Mutations in an antibody Fv modelled against a YolD-like protein

The target is a bacterial YolD-like family protein.

Target sequence: MERPVLSEEQFAEFEFVISSAVSEDMPLFFELYDDGFIREVSGRVVYVDHLRKEFRVKDNRGDTNFVKFADILNVKNAPSG

Starting Fv, with each chain numbered sequentially: VH: EVQLQQSGAELVKPGASVKLSCTASGFTSTKSTLHWVKQRPEQGLEWIGRIHFDTGNTKYDPKFQGKATITADTSSNSAYLQLSSLTSEDTAVYYCSRRKINDPNEYWGQGTLVTVSA VL: DIQMTQSPSSLSASLGGKVTITCKASQDVNGFLAWYQHKPGKGPRLLIHYASKLLPGIPSRFSGSGSGRDYSFSISNLEPEDIATYYCLQVFKGHTFGGGTKLEIK

Here is the predicted structure of the unmutated complex.
């Protein structure tokens, strides 16, 4: 797949979902662009690096995933069941 | 149309316990979080803790660990704040607030006055 | 534990004027900071989330900015309805209110 170009409005919607999840201590599910493929990451945002424009997402195994702002295709709260 | 109704004022003696309620109407989602907030007379707001309705998971400010217990009953669309071993420091107005996950709208109850008097 | 230091604790300003309130966090809160308005006899009202994002229905004369540990909140074109106590709230790790700022309009 080709890299989609995110509008400022689309990213603002993602920021709202992410900020809400952080404030409510909820895990997130990310779909990321990864070199023509979709990669999935699930976990909690534990840090925001505004200089590198990336989130640090800690999964349930304790591993830290680096999620670049520009790679986010979709984000939602993790399913409860 | 969404309303959070809190239980009535309480007058209690030191050492007792009290259980406050917060019931939502017009709000049907279990994917929501409810918070409790304290305000002593002529003081600022203090966050007590929160509960996730779907899992029952709680988190407390360290100052309220052991003092406050938050529970929820999804069948009655209600949450509760229990305060134990009451002292004069617990005299305050207690607010609940509730929001669906990813909903910008945040709803607040009217507050419940708890007065601890010997 | 994240502590929030809010300044000033009170201020007085004229109608049509502008005021600025600040909050400093004891550690980086990564922009996860909200601003609330609280009037006597009512529950608090969320005005701004994520440091600078206005909630729907909040007038644009309210604004927020900041990053890291340092955040600001401003009200321009002050109106009588703005008489209230204002609080910042960090929501990055747990929740911590600032001490509040009581606004009076002379």
């Amino acid at each position: 797949m080709e890299r989609p170009v995110l509008s400022e409005e689309q990213f603002a919607e993602f920021e709202f979902v992410i900020s809400s999840a952080v404030s409510e201590d909820m895990p997130l599910f990310f779909e990321l662009y990864d070199d023509g493929f979709i990669r999935e990451v699930s976990g909690r945002v534990v840090y925001v690096d505004h200089l590198r424009k990336e989130f640090r997402v800690k999964d349930n195994r304790g591993d830290t995933n680096f999620v670049k702002f520009a790679d986010i295709l979709n984000v939602k709260n993790a399913p409860s069941g | 149309e969404v309303q959070l109704q809190q239980s009535g004022a309480e007058l209690v003696k030191p050492g007792a316990s009290v259980k406050l309620s917060c019931t939502a109407s017009g709000f049907t989602s279990t994917k929501s979080t409810l918070h409790w907030v304290k305000q002593r007379p002529e003081q600022g707001l203090e966050w007590i803790g929160r509960i996730h309705f779907d899992t029952g998971n709680t988190k407390y400010d360290p100052k309220f660990q052991g003092k406050a217990t938050i529970t929820a009953d999804t069948s009655s669309n209600s949450a509760y704040l229990q305060l134990s071993s009451l002292t004069s420091e617990d005299t305050a107005v207690y607010y609940c607030s509730r929001r669906k996950i990813n909903d910008p709208n945040e709803y607040w109850g009217q507050g419940t006055l708890v007065t601890v008097s010997a | 534990d994240i502590q929030m230091t809010q300044s000033p604790s009170s201020l007085s300003a004229s109608l049509g004027g502008k005021v600025t309130i600040t909050c400093k966090a004891s550690q980086d809160v990564n922009g996860f900071l909200a601003w609330y308005q609280h009037k006597p006899g009512k529950g608090p009202r969320l005005l701004i989330h994520y440091a600078s994002k206005l909630l729907p229905g909040i007038p644009s004369r309210f604004s927020g900015s900041g990053s890291g540990r340092d955040y600001s909140f401003s009200i321009s074109n002050l109106e009588p309805e703005d008489i209230a106590t204002y609080y910042c709230l960090q929501v990055f790790k747990g929740h911590t209110f600032g001490g509040g700022t009581k606004l009076e309009i002379k």

All structures and binding effects described here come from computation, and none has been measured.

Round 1 combines VL N30R and F32I in CDR-L1, and the predicted effect is strongly negative. In the starting design, which serves as the reference, VL Asn30 lies against target Tyr47 and Val48 and hydrogen-bonds to the Val48 backbone, while VL Phe32 covers target Ser19, Val22 and Val48. The variant cannot be placed reliably on the target, so its contacts are unknown.

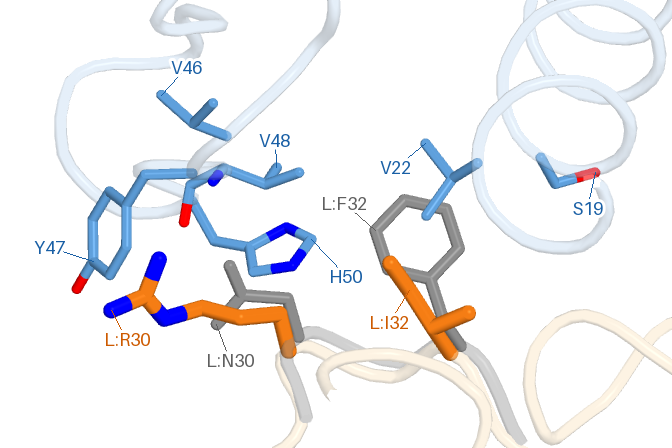
VL N30R and F32I laid onto the earlier pose near target Val22, Tyr47 and Val48, with old side chains gray, new ones orange and target residues blue. Only one of the repeated predictions is pictured each time, with dashes for its possible hydrogen bonds; the text follows the consensus of the predictions, so the two can differ.

In round 2, VL F32L is predicted to be neutral. Leucine keeps target Ser19 and Val22 but misses Val48, and VL Asn30 loses its backbone hydrogen bond and its contact with target Tyr47. New contacts, including those from VH Ile101 and Asn102 to target Ser20, may compensate. The reference is unchanged.

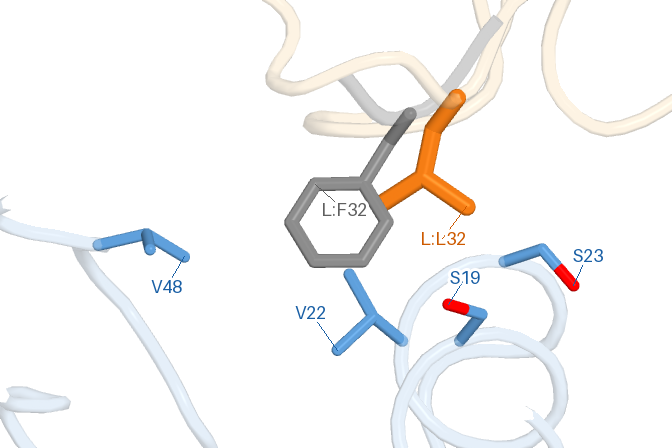
VL F32L beside target Ser19, Val22 and Val48.

Round 3 pairs VH T33Q in CDR-H1 with VH R50N in CDR-H2 and is expected to reduce affinity. VH Gln33 preserves the threonine's contact with target Glu24 and adds a backbone hydrogen bond, but the short, neutral VH Asn50 cannot replace the arginine's salt bridge to target Asp25. That loss is a plausible cause, although VH Lys59 now pairs with the aspartate. Neither mutation is kept.

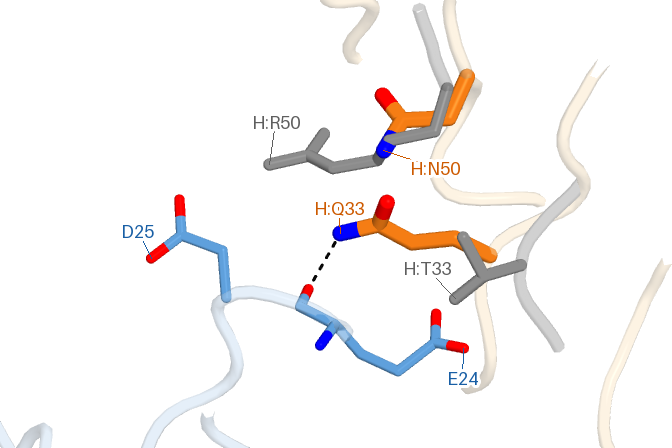
VH T33Q and R50N with target Glu24 and Asp25.

The round 4 mutations, VH R99K in CDR-H3 and VL F32I, are predicted to be deleterious and are dropped. Like the arginine, VH Lys99 only grazes the target helix. VL Ile32 retains target Val22 but gives up Ser19 and Val48, suggesting that a branched aliphatic side chain covers this surface less well than a ring.

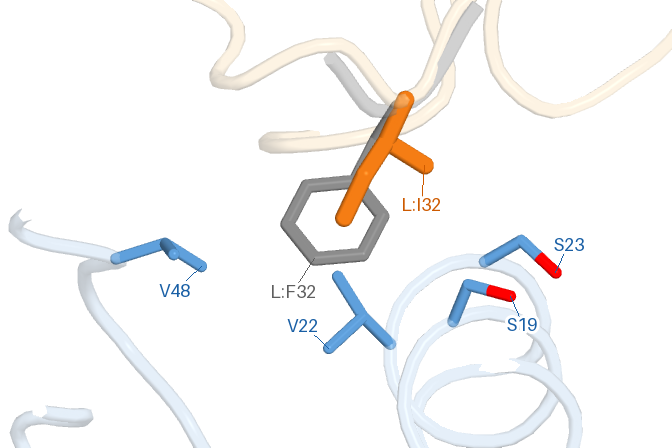
VL F32I beside target Ser19, Val22 and Val48.

For VH R99A with VL F32I, in round 5, the predicted effect is negative. VH Ala99 makes no lasting contact, VH Ile101 leaves target Asn77, and VL Ile32 again holds only target Val22. The shared isoleucine is a likely contributor here and in round 4, but it is not tested alone. The reference stands.

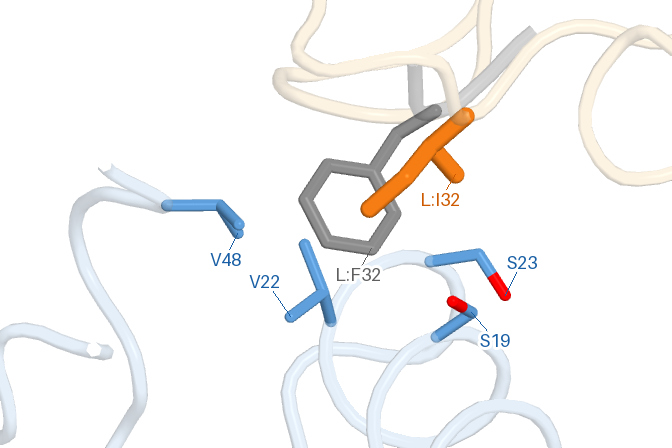
VL F32I with target Ser19, Val22 and Val48.

Round 6 introduces VH D54E in CDR-H2 and VL N30Y, which together are predicted to be neutral. Either acid at VH 54 merely brushes target Ser80. VL Tyr30 still rests on target Tyr47 and Val48 without the asparagine's hydrogen bond, so its larger surface may make up the difference. The pair is not adopted.

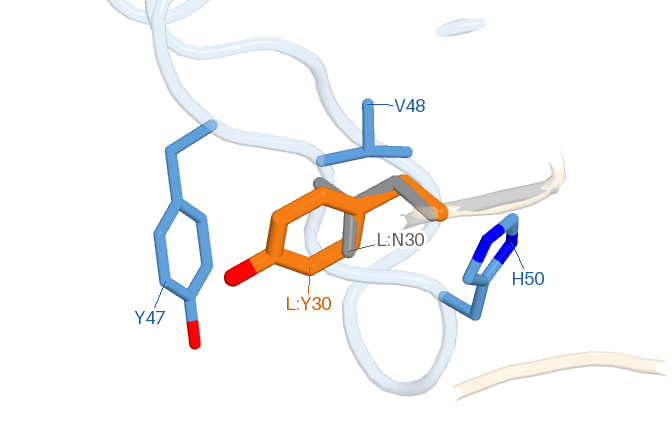
VL N30Y next to target Tyr47, Val48 and His50.

In round 7, VH I101V and D103N in CDR-H3 are expected to leave affinity about the same. The smaller VH Val101 still reaches target Asn77, and VH 103 stays at the fringe of target Phe16 with or without its charge. These conservative changes preserve the contacts and are not carried forward.

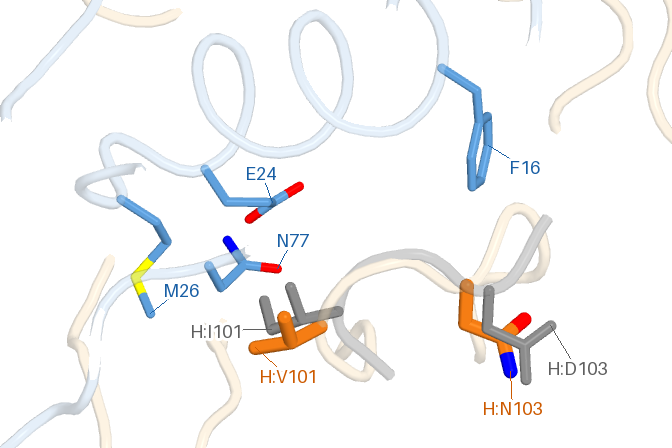
VH I101V and D103N with target Phe16, Met26 and Asn77.

VL K53R in CDR-L2, the round 8 mutation, is expected to enhance affinity. The lysine hardly meets target Glu15, whereas the arginine forms a salt bridge with it. The charge is the same, so the gain probably comes from the reach and broad hydrogen-bonding face of the guanidinium group. This variant becomes the reference.

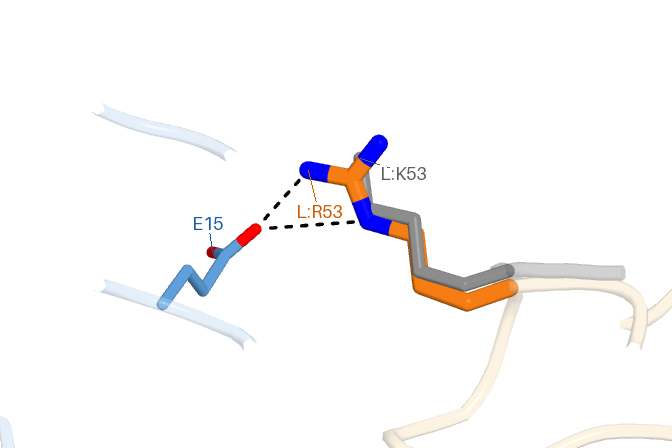
VL K53R with target Glu15.

Round 9 combines VH P104R in CDR-H3 with VL F32V and is predicted to be strongly deleterious. VH Arg104 lies on target Phe16 as the proline does, while VL Val32 keeps target Val22 and loses Ser19 and Val48. Reduced hydrophobic coverage and the loss of proline's loop rigidity could both contribute. Both mutations are discarded.

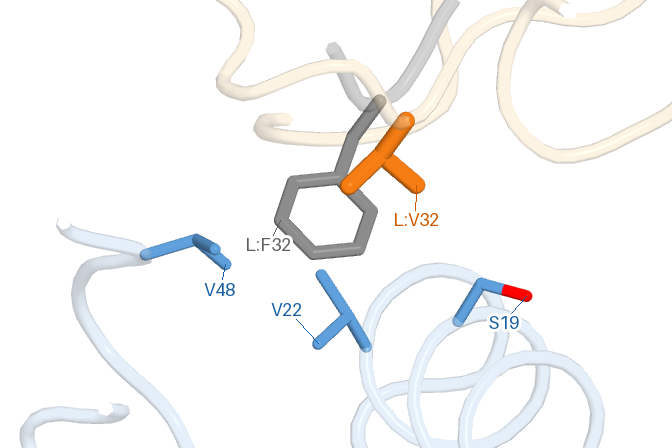
VL F32V beside target Ser19, Val22 and Val48.

In round 10, the predicted effect of VL Y50F and R53H in CDR-L2 is neutral. VL Phe50 keeps the tyrosine's contacts with target Glu15 and Ser19. VL His53 replaces the salt bridge to Glu15 with a hydrogen bond, and VH Asp54 gains one to target Ser80. A neutral polar partner may therefore suffice for Glu15 in this combination. The reference retains VL Tyr50 and Arg53.

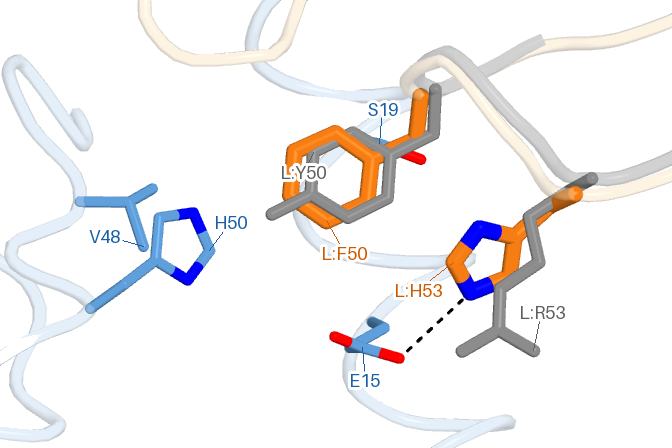
VL Y50F and R53H with target Glu15, Ser19 and His50.

Round 11 makes the single mutation VL Y50R, which is predicted to be beneficial. Where the tyrosine simply lies against target Glu15 and Ser19, the arginine adds a salt bridge to the first and a hydrogen bond to the second. These appear to outweigh the lost contact of VL His49 with target Phe16 and the lost hydrogen bond from VL His95 to the target Ser23 backbone. VL Arg50 enters the reference.

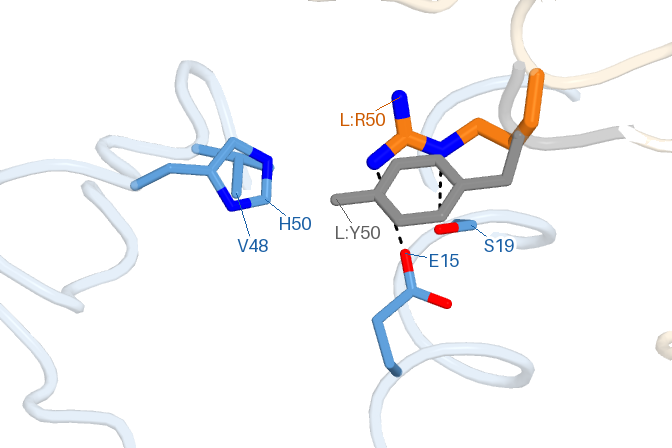
VL Y50R with target Glu15, Ser19 and His50.

Round 12 applies VL F32L to this reference, and it is expected to reduce affinity. As in round 2, leucine misses target Val48 and VL Asn30 loses its hold on the strand. This time the hydrogen bond from VL Asp28 to target Tyr47 also goes, which may explain the different outcome despite new contacts with target Phe16, Ser20 and His50. VL Phe32 stays.

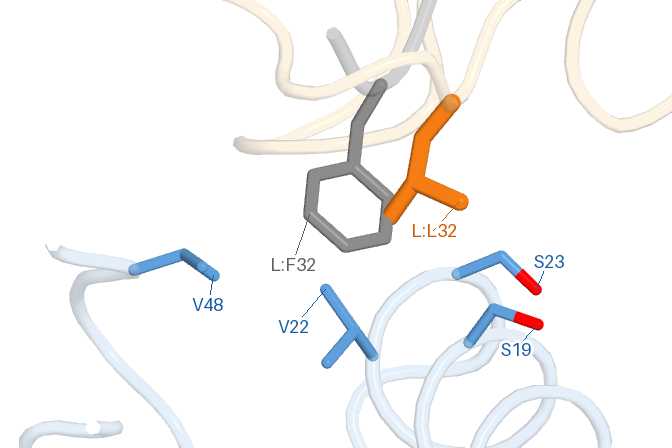
VL F32L beside target Ser19, Val22 and Val48.

With VH R50Q and R99W in round 13, the predicted effect is strongly negative. In the current reference, VH Arg50 and Arg99 form salt bridges with target Asp25 and Glu24, respectively. VH Gln50 offers only a hydrogen bond to the Glu24 backbone, and VH Trp99 only packing against that residue. Removing both charges opposite these acids probably drives the decline, and the pair is rejected.

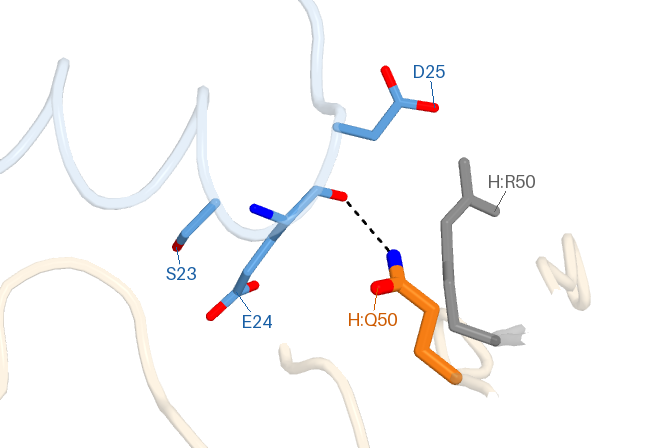
VH R50Q with target Ser23, Glu24 and Asp25.

In round 14, VL D28E in CDR-L1 is predicted to be deleterious. The aspartate hydrogen-bonds to target Tyr47, but the glutamate makes only glancing contact. With the charge conserved, the extra methylene seems to misplace the carboxylate, and VL Asp28 is retained.

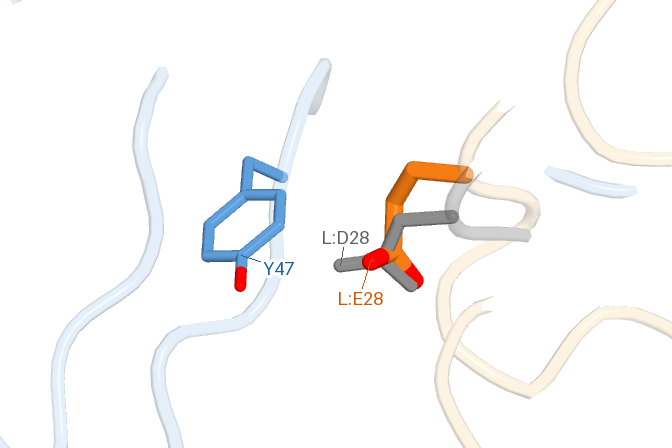
VL D28E with target Tyr47.

VL F92P in CDR-L3, tried in round 15, is expected to reduce affinity sharply. The phenylalanine rests on target Val46 and Tyr47, while proline makes no sustained contact and may also distort the loop. VH Glu106 additionally sits close to the like-charged target Glu24. The mutation is not kept.

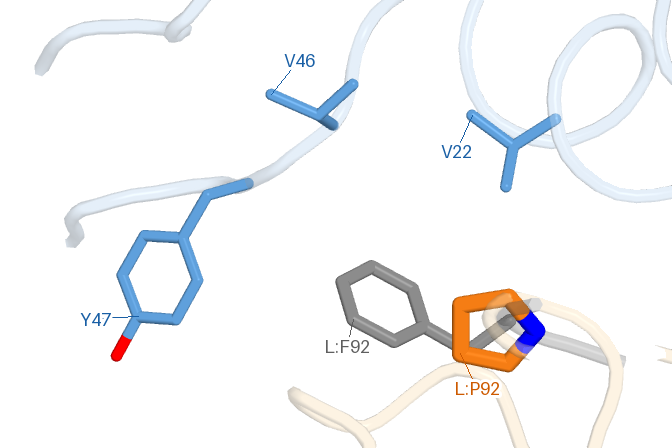
VL F92P near target Val22, Val46 and Tyr47.

Round 16 pairs VH R99Q with VL F32A and is predicted to be strongly deleterious. The mutations remove the charge facing target Glu24 and the ring covering target Ser19, Val22 and Val48. No dependable model of the complex results, so neither loss can be singled out. The reference is unchanged.

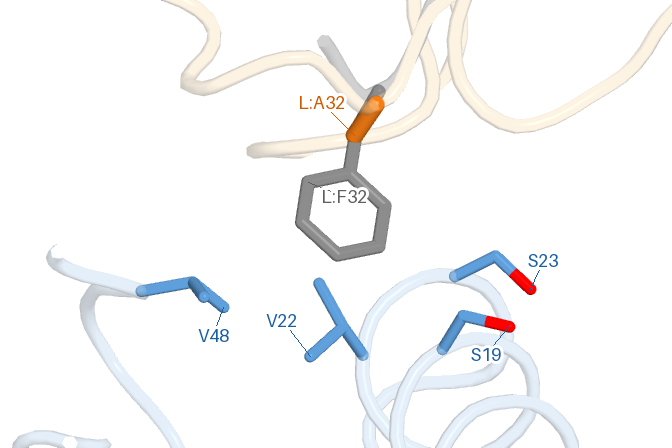
VL F32A near target Ser19, Val22 and Val48.

Round 17 combines VL G31F in CDR-L1 with the reversion VL R50Y, and the predicted effect is positive. VL Phe31 reaches target His50 from a position where glycine has no lasting contact. VL Tyr50 gives up the arginine's polar bonds but lies against target Glu15, Ser19 and His50 and hydrogen-bonds to the histidine. The variant becomes the reference. It differs from the round 8 design only by VL G31F, which points to the new ring, perhaps working with the tyrosine, as the source of the gain.

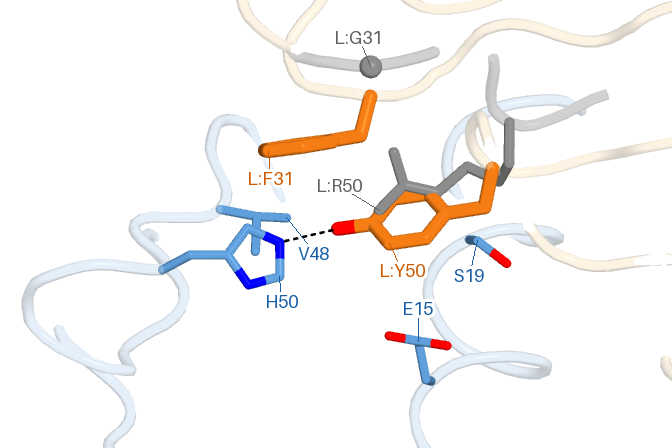
VL G31F and R50Y with target Glu15, Ser19 and His50.

In round 18, VL F32W is expected to reduce affinity markedly. Tryptophan keeps the phenylalanine's contacts and extends to target Ile18 and Val45, while VH His52 leaves target Asp25. The contacts do not explain so large a decline, although the bulkier ring may strain the fit. VL Phe32 is retained.

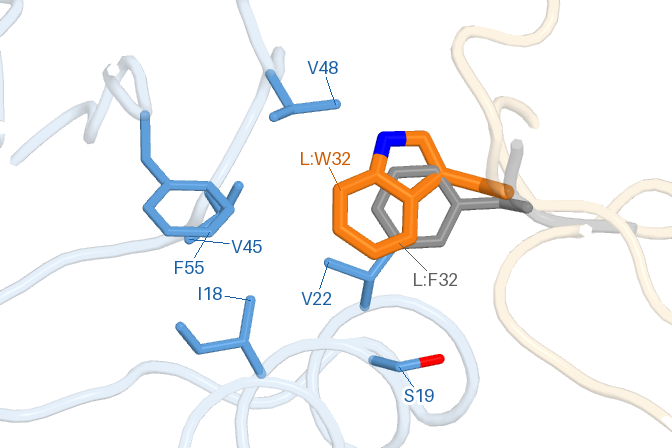
VL F32W among target Ile18, Ser19, Val22, Val45 and Val48.

The best design overall is that of round 17, which carries VL G31F and K53R and is predicted to bind far better than the start, with a confidently modelled interface.

Final Fv: VH: EVQLQQSGAELVKPGASVKLSCTASGFTSTKSTLHWVKQRPEQGLEWIGRIHFDTGNTKYDPKFQGKATITADTSSNSAYLQLSSLTSEDTAVYYCSRRKINDPNEYWGQGTLVTVSA VL: DIQMTQSPSSLSASLGGKVTITCKASQDVNFFLAWYQHKPGKGPRLLIHYASRLLPGIPSRFSGSGSGRDYSFSISNLEPEDIATYYCLQVFKGHTFGGGTKLEIK

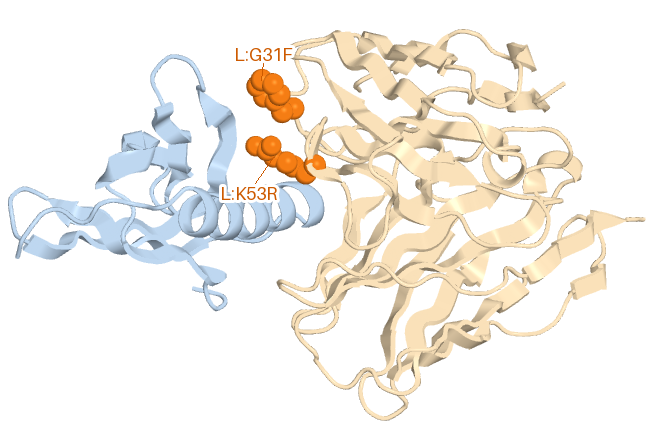
The final complex, with the target pale blue, the binder pale orange and side chains that differ from the start as orange spheres.

The predictions favor aromatic side chains over the target's helix and neighbouring strand. Phenylalanine suits VL 32, spanning target Ser19, Val22 and Val48, and no smaller or larger replacement tried improves on it. Phenylalanine is also favored at VL 92 against target Val46 and at VL 31 against target His50. At VL 50, arginine is preferred beside VL Gly31, while tyrosine accompanies VL Phe31 in the best design.

The predictions also favor positive or hydrogen-bonding partners for the target's acids: arginine at VL 53 for Glu15, arginine at VH 50 for Asp25, and VH His35 and Arg99 near Glu24. The short VL Asp28 suits target Tyr47, and VH Ile101, Asn102 and Pro104 complete the interface at target Met26, Asn77 and Phe16. The changes to avoid are resizing VL Phe32, placing proline at VL 92, lengthening VL Asp28 and removing the VH arginines, although the evidence on those arginines comes only from paired mutations.